Student: What is the target, and where does the binder sit?

Tutor: It is 7-carboxy-7-deazaguanine synthase from Nitrososphaerota, possibly just one domain. An antibody Fv sits on a mostly helical surface that mixes charged and hydrophobic side chains. Nothing here is measured in a lab: both structures and outcomes are computed predictions.

Student: The target sequence is: MAKYVQSLKIPTYLESACFDSNKFKYVLPFIDFVKIELKTVDSDFVDSKHYPNLIENALDCLRHSITSKKITYIKIVVSSKTKEEPFKKLLSAIFKVASKEDLAGFIIQPTYGISEPSLENLLNLYDIVYPYYKNVRIIPQLQKLMGAR

The starting heavy and light chains are: VH: EVQLVESGAEVKKPGASVKVSCKASGYTFTDYYMHWVRQAPGQRLEWMGWISGYYRLTKYSQKFQDRVTITRDTSASTAYMELSSLRSEDTAIYYCAREIDFYDSSSGSFVNYALEYWGQGTLVTVSS VL: QSALTQPASVSGSPGQSITISCTGTSSDVGKLKDVSWFQQHPGKAPKLMLYDVSNRPSGVSSRFSGSKSGNTASLTISGLQAEDEADYYCSSQGGRTELVFGGGTKLTVL

A model of the two together, with the target as the first chain:
């Protein structure tokens, strides 16, 4: 549930779940590329008691990244437990905060090792996004790609 | 059947506040965004803000953000709009409006700001 | 804040087709995101006629159609009828993801 913000020194890149939006705002001036990580309420990694604050903080960071004119990506981490309706509701909240033209891309990332979603699950979620926002990709974690034969 | 029933007309003095209610029925209240829109006599529609049904999010028009508060009571399926520091130019009909399902199955895409169902309107008159 | 411009009035005869325009300025609404059209008869709440430029809600006549080109959206009403006489408003998503309405167009059926 709560994850600490980690600033990655890859010349101007930040990936954040945005647990602390004030800390995010402090480092944002030094960043060119931002990836906002979001999870649905039914994710294995989300404490339902703290989920509303997590989403509010992440959406606040998204808003600041957009208004600061940063190159901004959305990443949604999905599992075998990710359901369509919570996924659609999260997309609604994202696109209430950012227009399609504000985003550089949209990433659906399956979990690796635990509660991995099926290809059918991933394609169903992809098909929810694609009609509205064409620049959507399913990108597995590097560990899964290196482990596949 | 979806219905939005607003509270009755109000007469207020300048400087007072007004709180208009919008009781919803015929759908799952928390699944939709509720908007507030006003219309002064002979004037255009003005958007005031929305409240999220599912998340604890609000968005206010920049024009009204210092004076408007939008809230909801999910157990009563009711949204509220409170406007403070009333002036004579706040005399208007205040509407609640429910947004369409965000994922529009008929088009196979997401749709924002399609205000499908409207309350009957609440006249607020501000007079000295 | 007149970011969406509509003609003040249009008129037509029964059976004709008419078009109402909605033009966004270049700053906030120039792309015309999420365009809707509303019909409002006197003393009534607005009614959604079109959303997402051209989609009709259930129960709206196929005589109502919509299109967009550049920074201008259009509502076309074919086969005009007396009941079409009303005020018509367009809306679009503006800057900071706010909803913006046009000034309205009074349609008169002669």
């Amino acid at each position: 549930m709560a994850k600490y913000v980690q600033s990655l020194k890859i010349p101007t890149y930040l990936e954040s779940a945005c647990f602390d939006s004030n800390k995010f705002k402090y480092v944002l001036p030094f960043i060119d590329f931002v990836k906002i990580e979001l999870k649905t309420v039914d994710s294995d990694f989300v404490d339902s008691k703290h989920y509303p604050n997590l989403i509010e903080n992440a959406l606040d960071c998204l808003r600041h990244s957009i208004t600061s004119k940063k190159i901004t990506y959305i990443k949604i981490v999905v599992s075998s437990k990710t359901k369509e309706e919570p996924f659609k509701k999260l997309l609604s909240a994202i696109f209430k905060v950012a227009s399609k033209e504000d985003l550089a891309g949209f990433i659906i990332q399956p979990t690796y090792g635990i509660s991995e979603p099926s290809l059918e699950n991933l394609l169903n979620l992809y098909d929810i996004v694609y009609p509205y926002y064409k620049n959507v990709r399913i990108i597995p974690q590097l560990q899964k790609l290196m482990g596949a034969r | 059947e979806v219905q939005l029933v607003e509270s009755g007309a109000e007469v207020k003095k300048p400087g007072a506040s007004v709180k208009v209610s919008c009781k919803a029925s015929g759908y799952t209240f928390t699944d939709y965004y509720m908007h507030w829109v006003r219309q002064a006599p002979g004037q255009r529609l003005e958007w005031m803000g929305w409240i999220s049904g599912y998340y604890r999010l609000t968005k206010y028009s920049q024009k009204f953000q210092d004076r408007v508060t939008i809230t909801r009571d999910t157990s009563a399926s009711t949204a509220y709009m409170e406007l403070s520091s009333l002036r004579s130019e706040d005399t208007a009909i205040y509407y609640c409006a429910r947004e369409i399902d965000f994922y529009d199955s008929s088009s196979g895409s997401f749709v924002n700001y399609a205000l499908e169902y409207w309350g009957q309107g609440t006249l607020v008159t501000v007079s000295s | 804040q007149s970011a969406l411009t509509q003609p003040a009035s249009v008129s037509g005869s029964p059976g004709q087709s008419i078009t109402i325009s909605c033009t966004g300025t270049s700053s906030d609404v120039g792309k015309l995101k999420d365009v809707s059209w509303f019909q409002q008869h006197p003393g009534k709440a607005p009614k959604l006629m079109l959303y997402d430029v051209s989609n009709r809600p259930s129960g709206v006549s196929s005589r109502f159609s919509g299109s967009k080109s550049g920074n201008t959206a259009s509502l076309t009403i074919s086969g005009l009828q007396a009941e079409d006489e009303a005020d018509y408003y367009c809306s679009s998503q503006g800057g900071r993801t706010e909803l913006v309405f046009g000034g309205g167009t009074k349609l008169t059926v002669l």

Numbering runs sequentially along each chain, and each step modifies the best design so far, the parent. What happens with heavy Arg56 to Ile plus light Gln93 to Glu?

Tutor: Heavy Arg56 grazes target Asn53 and Glu56, while light Gln93 has no lasting contact. Predicted binding is improved, and this becomes the parent. Ile56 packs against target Pro52 and Glu56, and Glu93 just reaches target Ser99. A compact hydrophobic side chain may suit the proline ring, but either swap could be responsible.

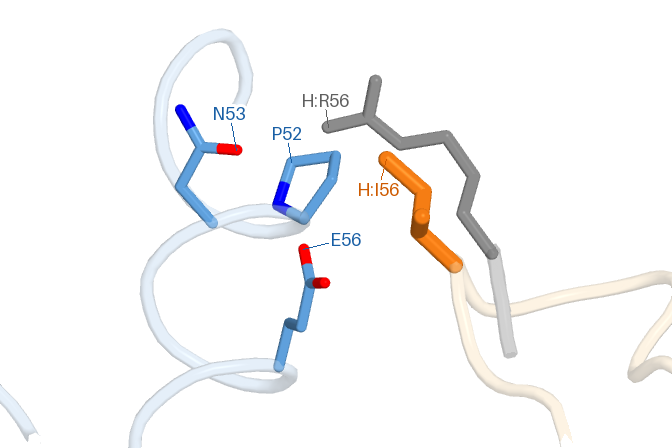
Heavy Arg56 to Ile near target Pro52, Asn53 and Glu56, with the old side chain gray, the new one orange and target residues blue. These views use one predicted model apiece and draw its polar contacts as dashes; the description keeps to bonds found in a majority of the models.

Student: What about heavy Asn112 to Leu?

Tutor: Asn112, in CDR-H3, hydrogen-bonds to target Lys96. Computed binding goes up, so the swap is kept. Leucine lightly touches target Phe95, Lys96 and Tyr132, whose rings and carbon chain probably favor a nonpolar neighbor. Heavy Tyr33 also gains hydrogen bonds to target Ser92 and the Ala93 backbone, and heavy Leu57 settles against Ala93, although heavy Asp31 loses a backbone hydrogen bond to target Lys89.

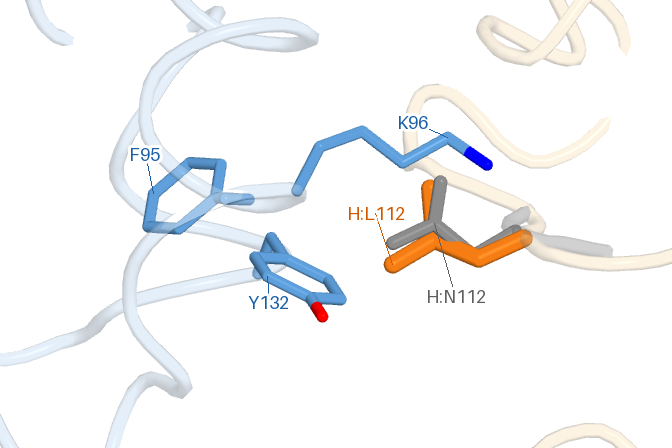
Heavy Asn112 to Leu beside target Phe95, Lys96 and Tyr132.

Student: And heavy Tyr33 to Gly with heavy Leu112 to Ile?

Tutor: Tyr33 makes those new hydrogen bonds and lies against target Lys96, while Leu112 has the light contacts just described. The pair ranks far lower and is discarded. Ile112 packs against target Lys96 and Tyr132, but Gly33 holds nothing, and heavy Tyr55 and Leu57 lose contacts too. Removing the ring is the likelier cause, though this step cannot separate the swaps.

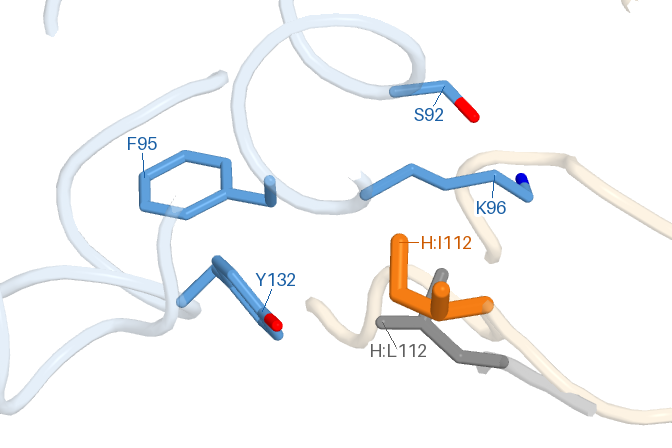
Heavy Leu112 to Ile with target Ser92, Phe95, Lys96 and Tyr132.

Student: How do prolines fare, with heavy Ile56 to Pro and heavy Phe102 to Pro?

Tutor: Ile56 rests on target Pro52 and Glu56, and Phe102 on target Ser92. Predicted binding is unchanged, so the parent stays. Pro56 keeps the Glu56 contact, and Pro102 only brushes Ser92. Heavy Tyr33 loses its hydrogen bonds, but new packing of heavy Tyr103 on target Ile128 and heavy Phe110 on Ser92 may compensate.

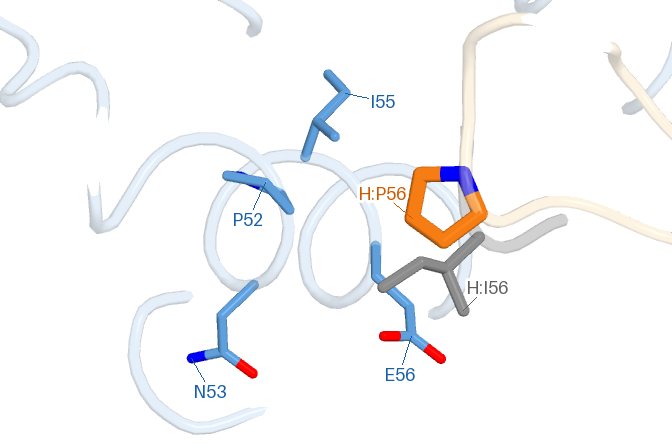
Heavy Ile56 to Pro near target Pro52, Ile55 and Glu56.

Student: What does heavy Tyr55 to Thr do?

Tutor: This CDR-H2 tyrosine nestles among target Ile55, Lys89, Leu90 and Ala93 and hydrogen-bonds to the Leu90 backbone. Computed binding goes down sharply, and the swap is rejected. Threonine retains only Ile55, while heavy Leu57 comes away from target Ala93 and Val97. Threonine has a hydroxyl too, but seems too short to fill the space or reach that backbone.

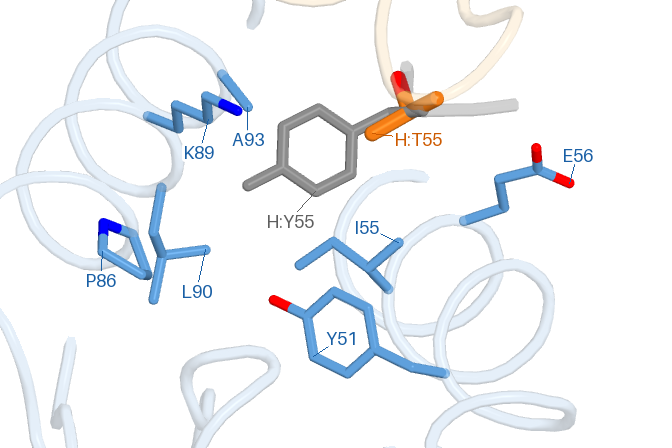
Heavy Tyr55 to Thr among target Ile55, Lys89, Leu90 and Ala93.

Student: Suppose heavy Ile56 to Leu comes with heavy Ser109 to Thr?

Tutor: Ile56 covers target Pro52 and Glu56, whereas Ser109 has no regular partner. The design ranks about level with the parent, which stays. Leu56 makes the same contacts as isoleucine, and Thr109 skims target Pro131 and Tyr132. Both swaps are conservative, which probably explains the similarity.

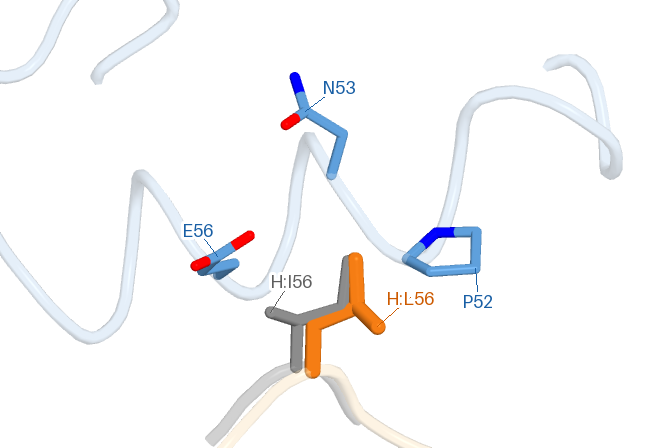
Heavy Ile56 to Leu near target Pro52, Asn53 and Glu56.

Student: What about adding a charge, heavy Gly108 to Asp?

Tutor: Gly108 makes no persistent contact with the target. Computed binding holds steady, and the swap is not adopted. Aspartate finds no partner either, so its charge presumably sits in solvent. Heavy Phe102 picks up target Tyr132 without evident benefit.

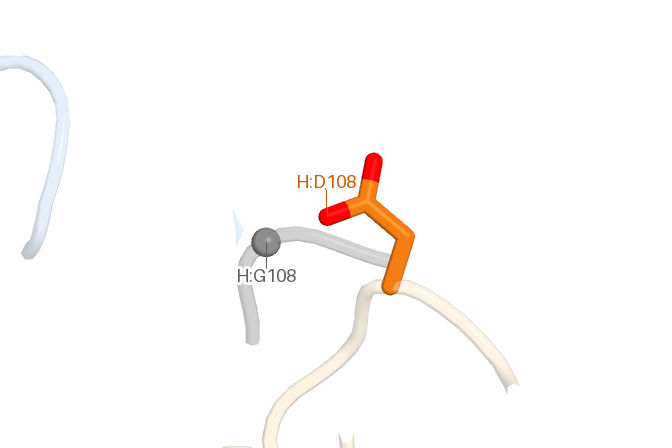
Heavy Gly108 to Asp, with the old binder overlaid on the new pose and no target residue close enough to draw.

Student: And heavy His35 to Tyr together with heavy Tyr54 to Val?

Tutor: His35 just reaches target Lys96, and Tyr54 leans on target Lys89. This combination is predicted to impair binding and is dropped. Tyr35 still only grazes Lys96, and Val54 has no stable contact. Heavy Tyr55 loses Lys89 as well, and heavy Tyr33 loses its hydrogen bonds. Uncovering the lysine's carbon chain may be the cost, but Tyr35 could contribute.

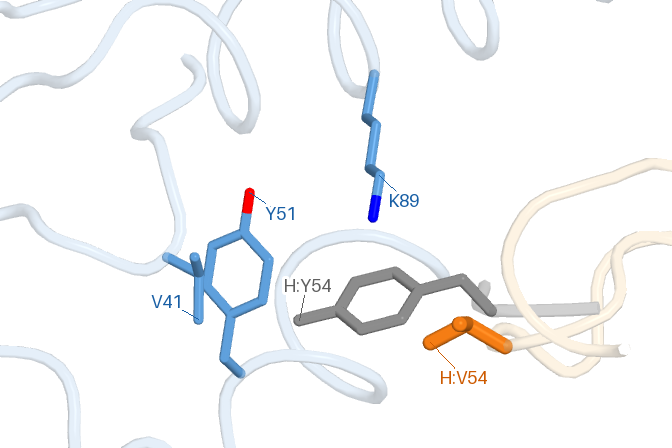
Heavy Tyr54 to Val near target Val41, Tyr51 and Lys89.

Student: How does heavy Leu112 to Met compare?

Tutor: Leu112 sits loosely by target Phe95, Lys96 and Tyr132. Predicted binding is essentially unchanged, so leucine stays. Methionine packs more closely on Phe95 and Lys96, which suggests that nonpolar character matters more here than a snug fit.

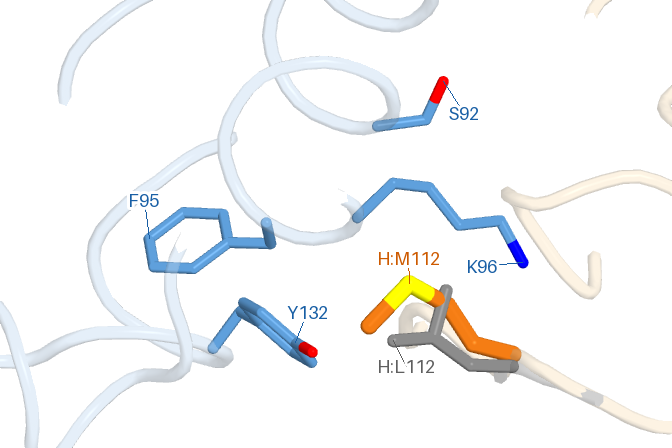
Heavy Leu112 to Met beside target Phe95, Lys96 and Tyr132.

Student: What if heavy Tyr54 to Val is paired with heavy Gly108 to Val?

Tutor: Tyr54 lies along target Lys89, and Gly108 is free of steady contacts. The result ranks lower and is set aside. Val54 only brushes target Pro52, and Val108 target Tyr132. CDR-H3 gains contacts, but again heavy Tyr55 loses Lys89 and heavy Tyr33 its hydrogen bonds. The repetition points toward Val54, though it never appears alone.

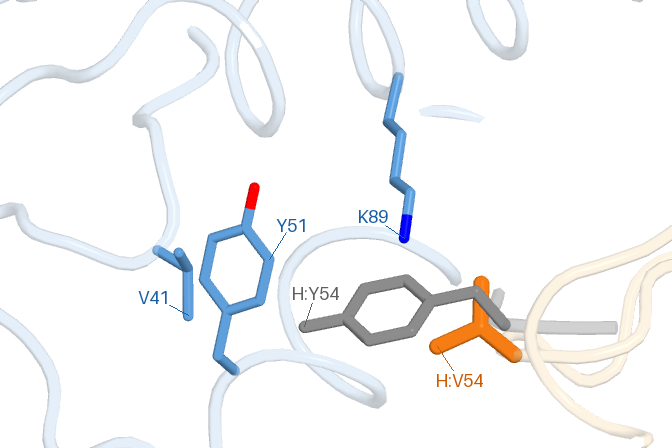
Heavy Tyr54 to Val, from the pairing with Val108, near target Val41, Tyr51 and Lys89.

Student: What happens with heavy Tyr33 to Glu?

Tutor: Tyr33 packs against target Lys96 and hydrogen-bonds to target Ser92 and the Ala93 backbone. Predicted binding is greatly reduced, so tyrosine stays. Glutamate forms a salt bridge with Lys96 but gives up those interactions, and heavy Leu57 loses Ala93. A charge pair apparently cannot replace the ring, which also fits the glycine result.

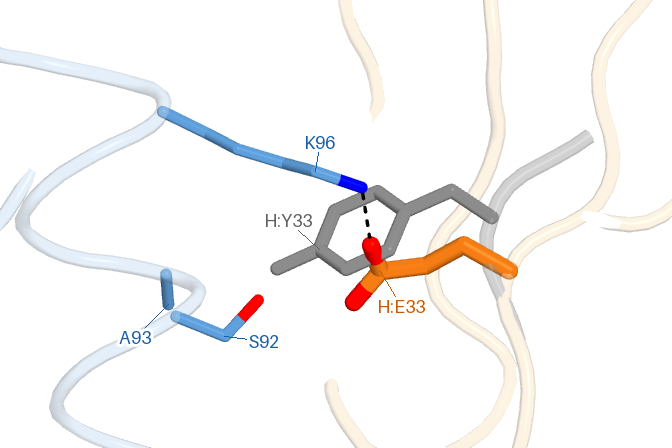
Heavy Tyr33 to Glu beside target Ser92, Ala93 and Lys96.

Student: And heavy Phe102 to Lys?

Tutor: Phe102 rests against target Ser92. Computed binding goes down, and the parent is retained. Lysine still packs on Ser92, but heavy Tyr33 loses its hydrogen bonds and heavy Leu57 leaves target Ala93. Since proline is tolerated in its paired step, the trouble may be a positive charge near target Lys88 and Lys89, more than the missing ring.

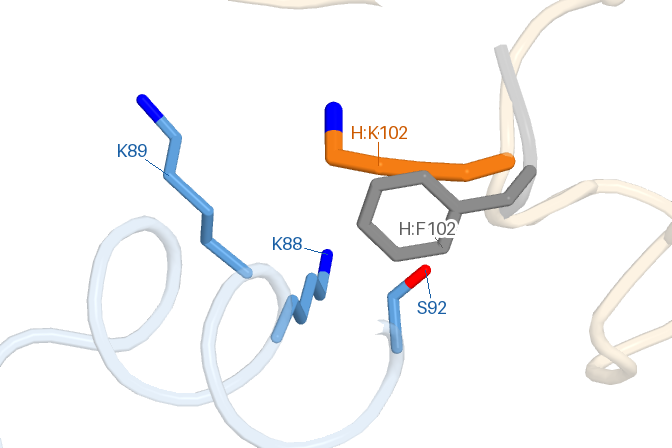
Heavy Phe102 to Lys near target Lys88, Lys89 and Ser92.

Student: What about heavy Ser107 to Thr with light Arg96 to Asn?

Tutor: Neither original residue consistently touches the target. The pair is predicted to improve binding and becomes the parent. The new residues make no steady contact either, so contacts do not explain the gain, and neither swap can take the credit alone.

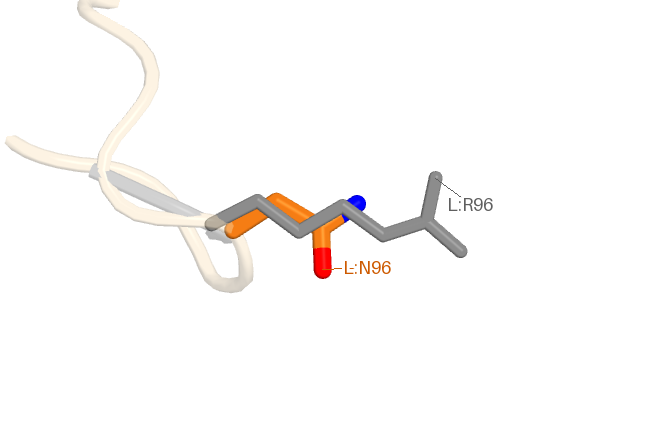
Light Arg96 to Asn, with no target residue close enough to draw.

Student: How about heavy Tyr54 to Asn and heavy Phe110 to Arg?

Tutor: Tyr54 covers target Lys89, and Phe110 fits among target Lys88, Leu91, Ile128 and Tyr132. This design ranks much lower and is discarded. Asn54 hardly reaches Lys89, while Arg110 lies against target Pro131 and Tyr132, out of touch with Leu91 and Ile128. Heavy Tyr33 and Tyr55 lose contacts too. Arginine probably suits that hydrophobic patch poorly, but either swap may contribute.

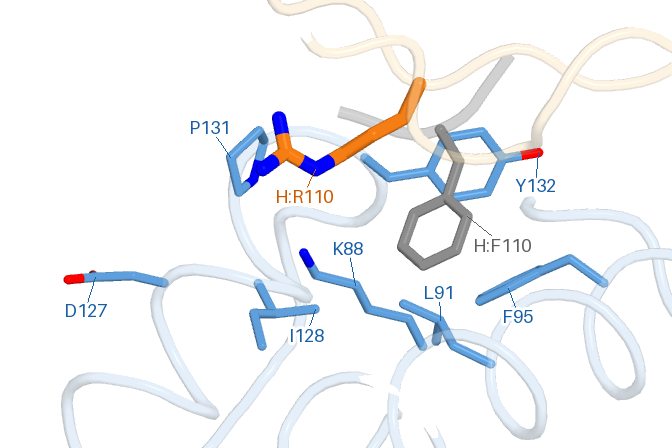
Heavy Phe110 to Arg near target Lys88, Leu91, Ile128, Pro131 and Tyr132.

Student: And heavy Tyr103 to Ser?

Tutor: Tyr103 packs against target Lys88. Predicted binding is about the same, and the parent stays. Serine keeps that contact, so the ring seems dispensable. Other changes may offset each other: light Asp34 gains a hydrogen bond to target Tyr132, for example, while heavy Phe110 loses target Ile128.

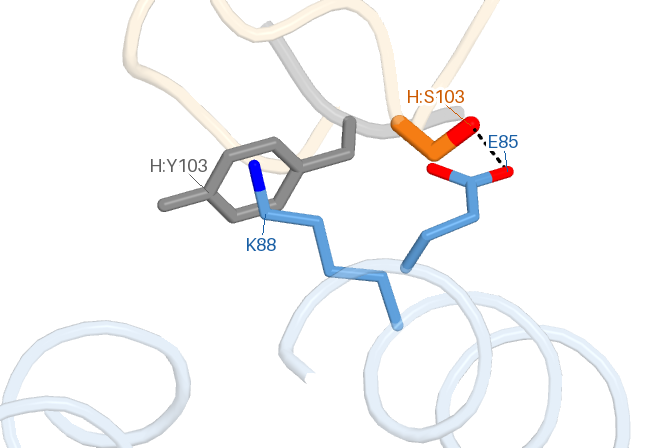
Heavy Tyr103 to Ser near target Glu85 and Lys88, with the old binder overlaid on the new pose.

Student: Which design is best overall?

Tutor: The one carrying heavy Ile56, Thr107 and Leu112 with light Glu93 and Asn96. It ranks far higher than the start, and its interface is confidently predicted.

Its sequences are: VH: EVQLVESGAEVKKPGASVKVSCKASGYTFTDYYMHWVRQAPGQRLEWMGWISGYYILTKYSQKFQDRVTITRDTSASTAYMELSSLRSEDTAIYYCAREIDFYDSSTGSFVLYALEYWGQGTLVTVSS VL: QSALTQPASVSGSPGQSITISCTGTSSDVGKLKDVSWFQQHPGKAPKLMLYDVSNRPSGVSSRFSGSKSGNTASLTISGLQAEDEADYYCSSEGGNTELVFGGGTKLTVL

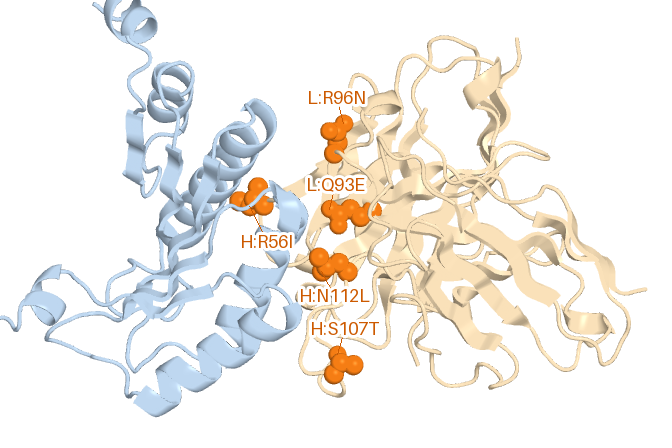
The whole final complex, with the target pale blue, the binder pale orange and side chains that differ from the start as orange spheres.

Student: So what does this target want from a binder?

Tutor: The predictions favor aromatic rings along the helix that carries target Lys89 and Lys96. The clearest cases are heavy Tyr33, against Ser92, Ala93 and Lys96, and heavy Tyr55, against Ile55, Leu90 and Ala93. Heavy Tyr54 on Lys89 and heavy Phe110 on the Leu91, Ile128 and Tyr132 patch also look worth keeping, though that evidence comes from paired swaps.

They also favor leucine or methionine at heavy 112 beside target Phe95 and, less certainly, a nonpolar residue at heavy 56. Modelled salt bridges join heavy Asp31 to target Lys89, heavy Glu99 to target Lys96, and light Lys31 and Lys33 to target Glu101, but no swap tests them. Heavy 103 tolerates serine, and heavy 108 aspartate.

For predicted binding, avoid shrinking the tyrosines at heavy 33, 55 and probably 54, trading a well-packed ring for a salt bridge, or placing a positive charge at heavy 102 and perhaps 110.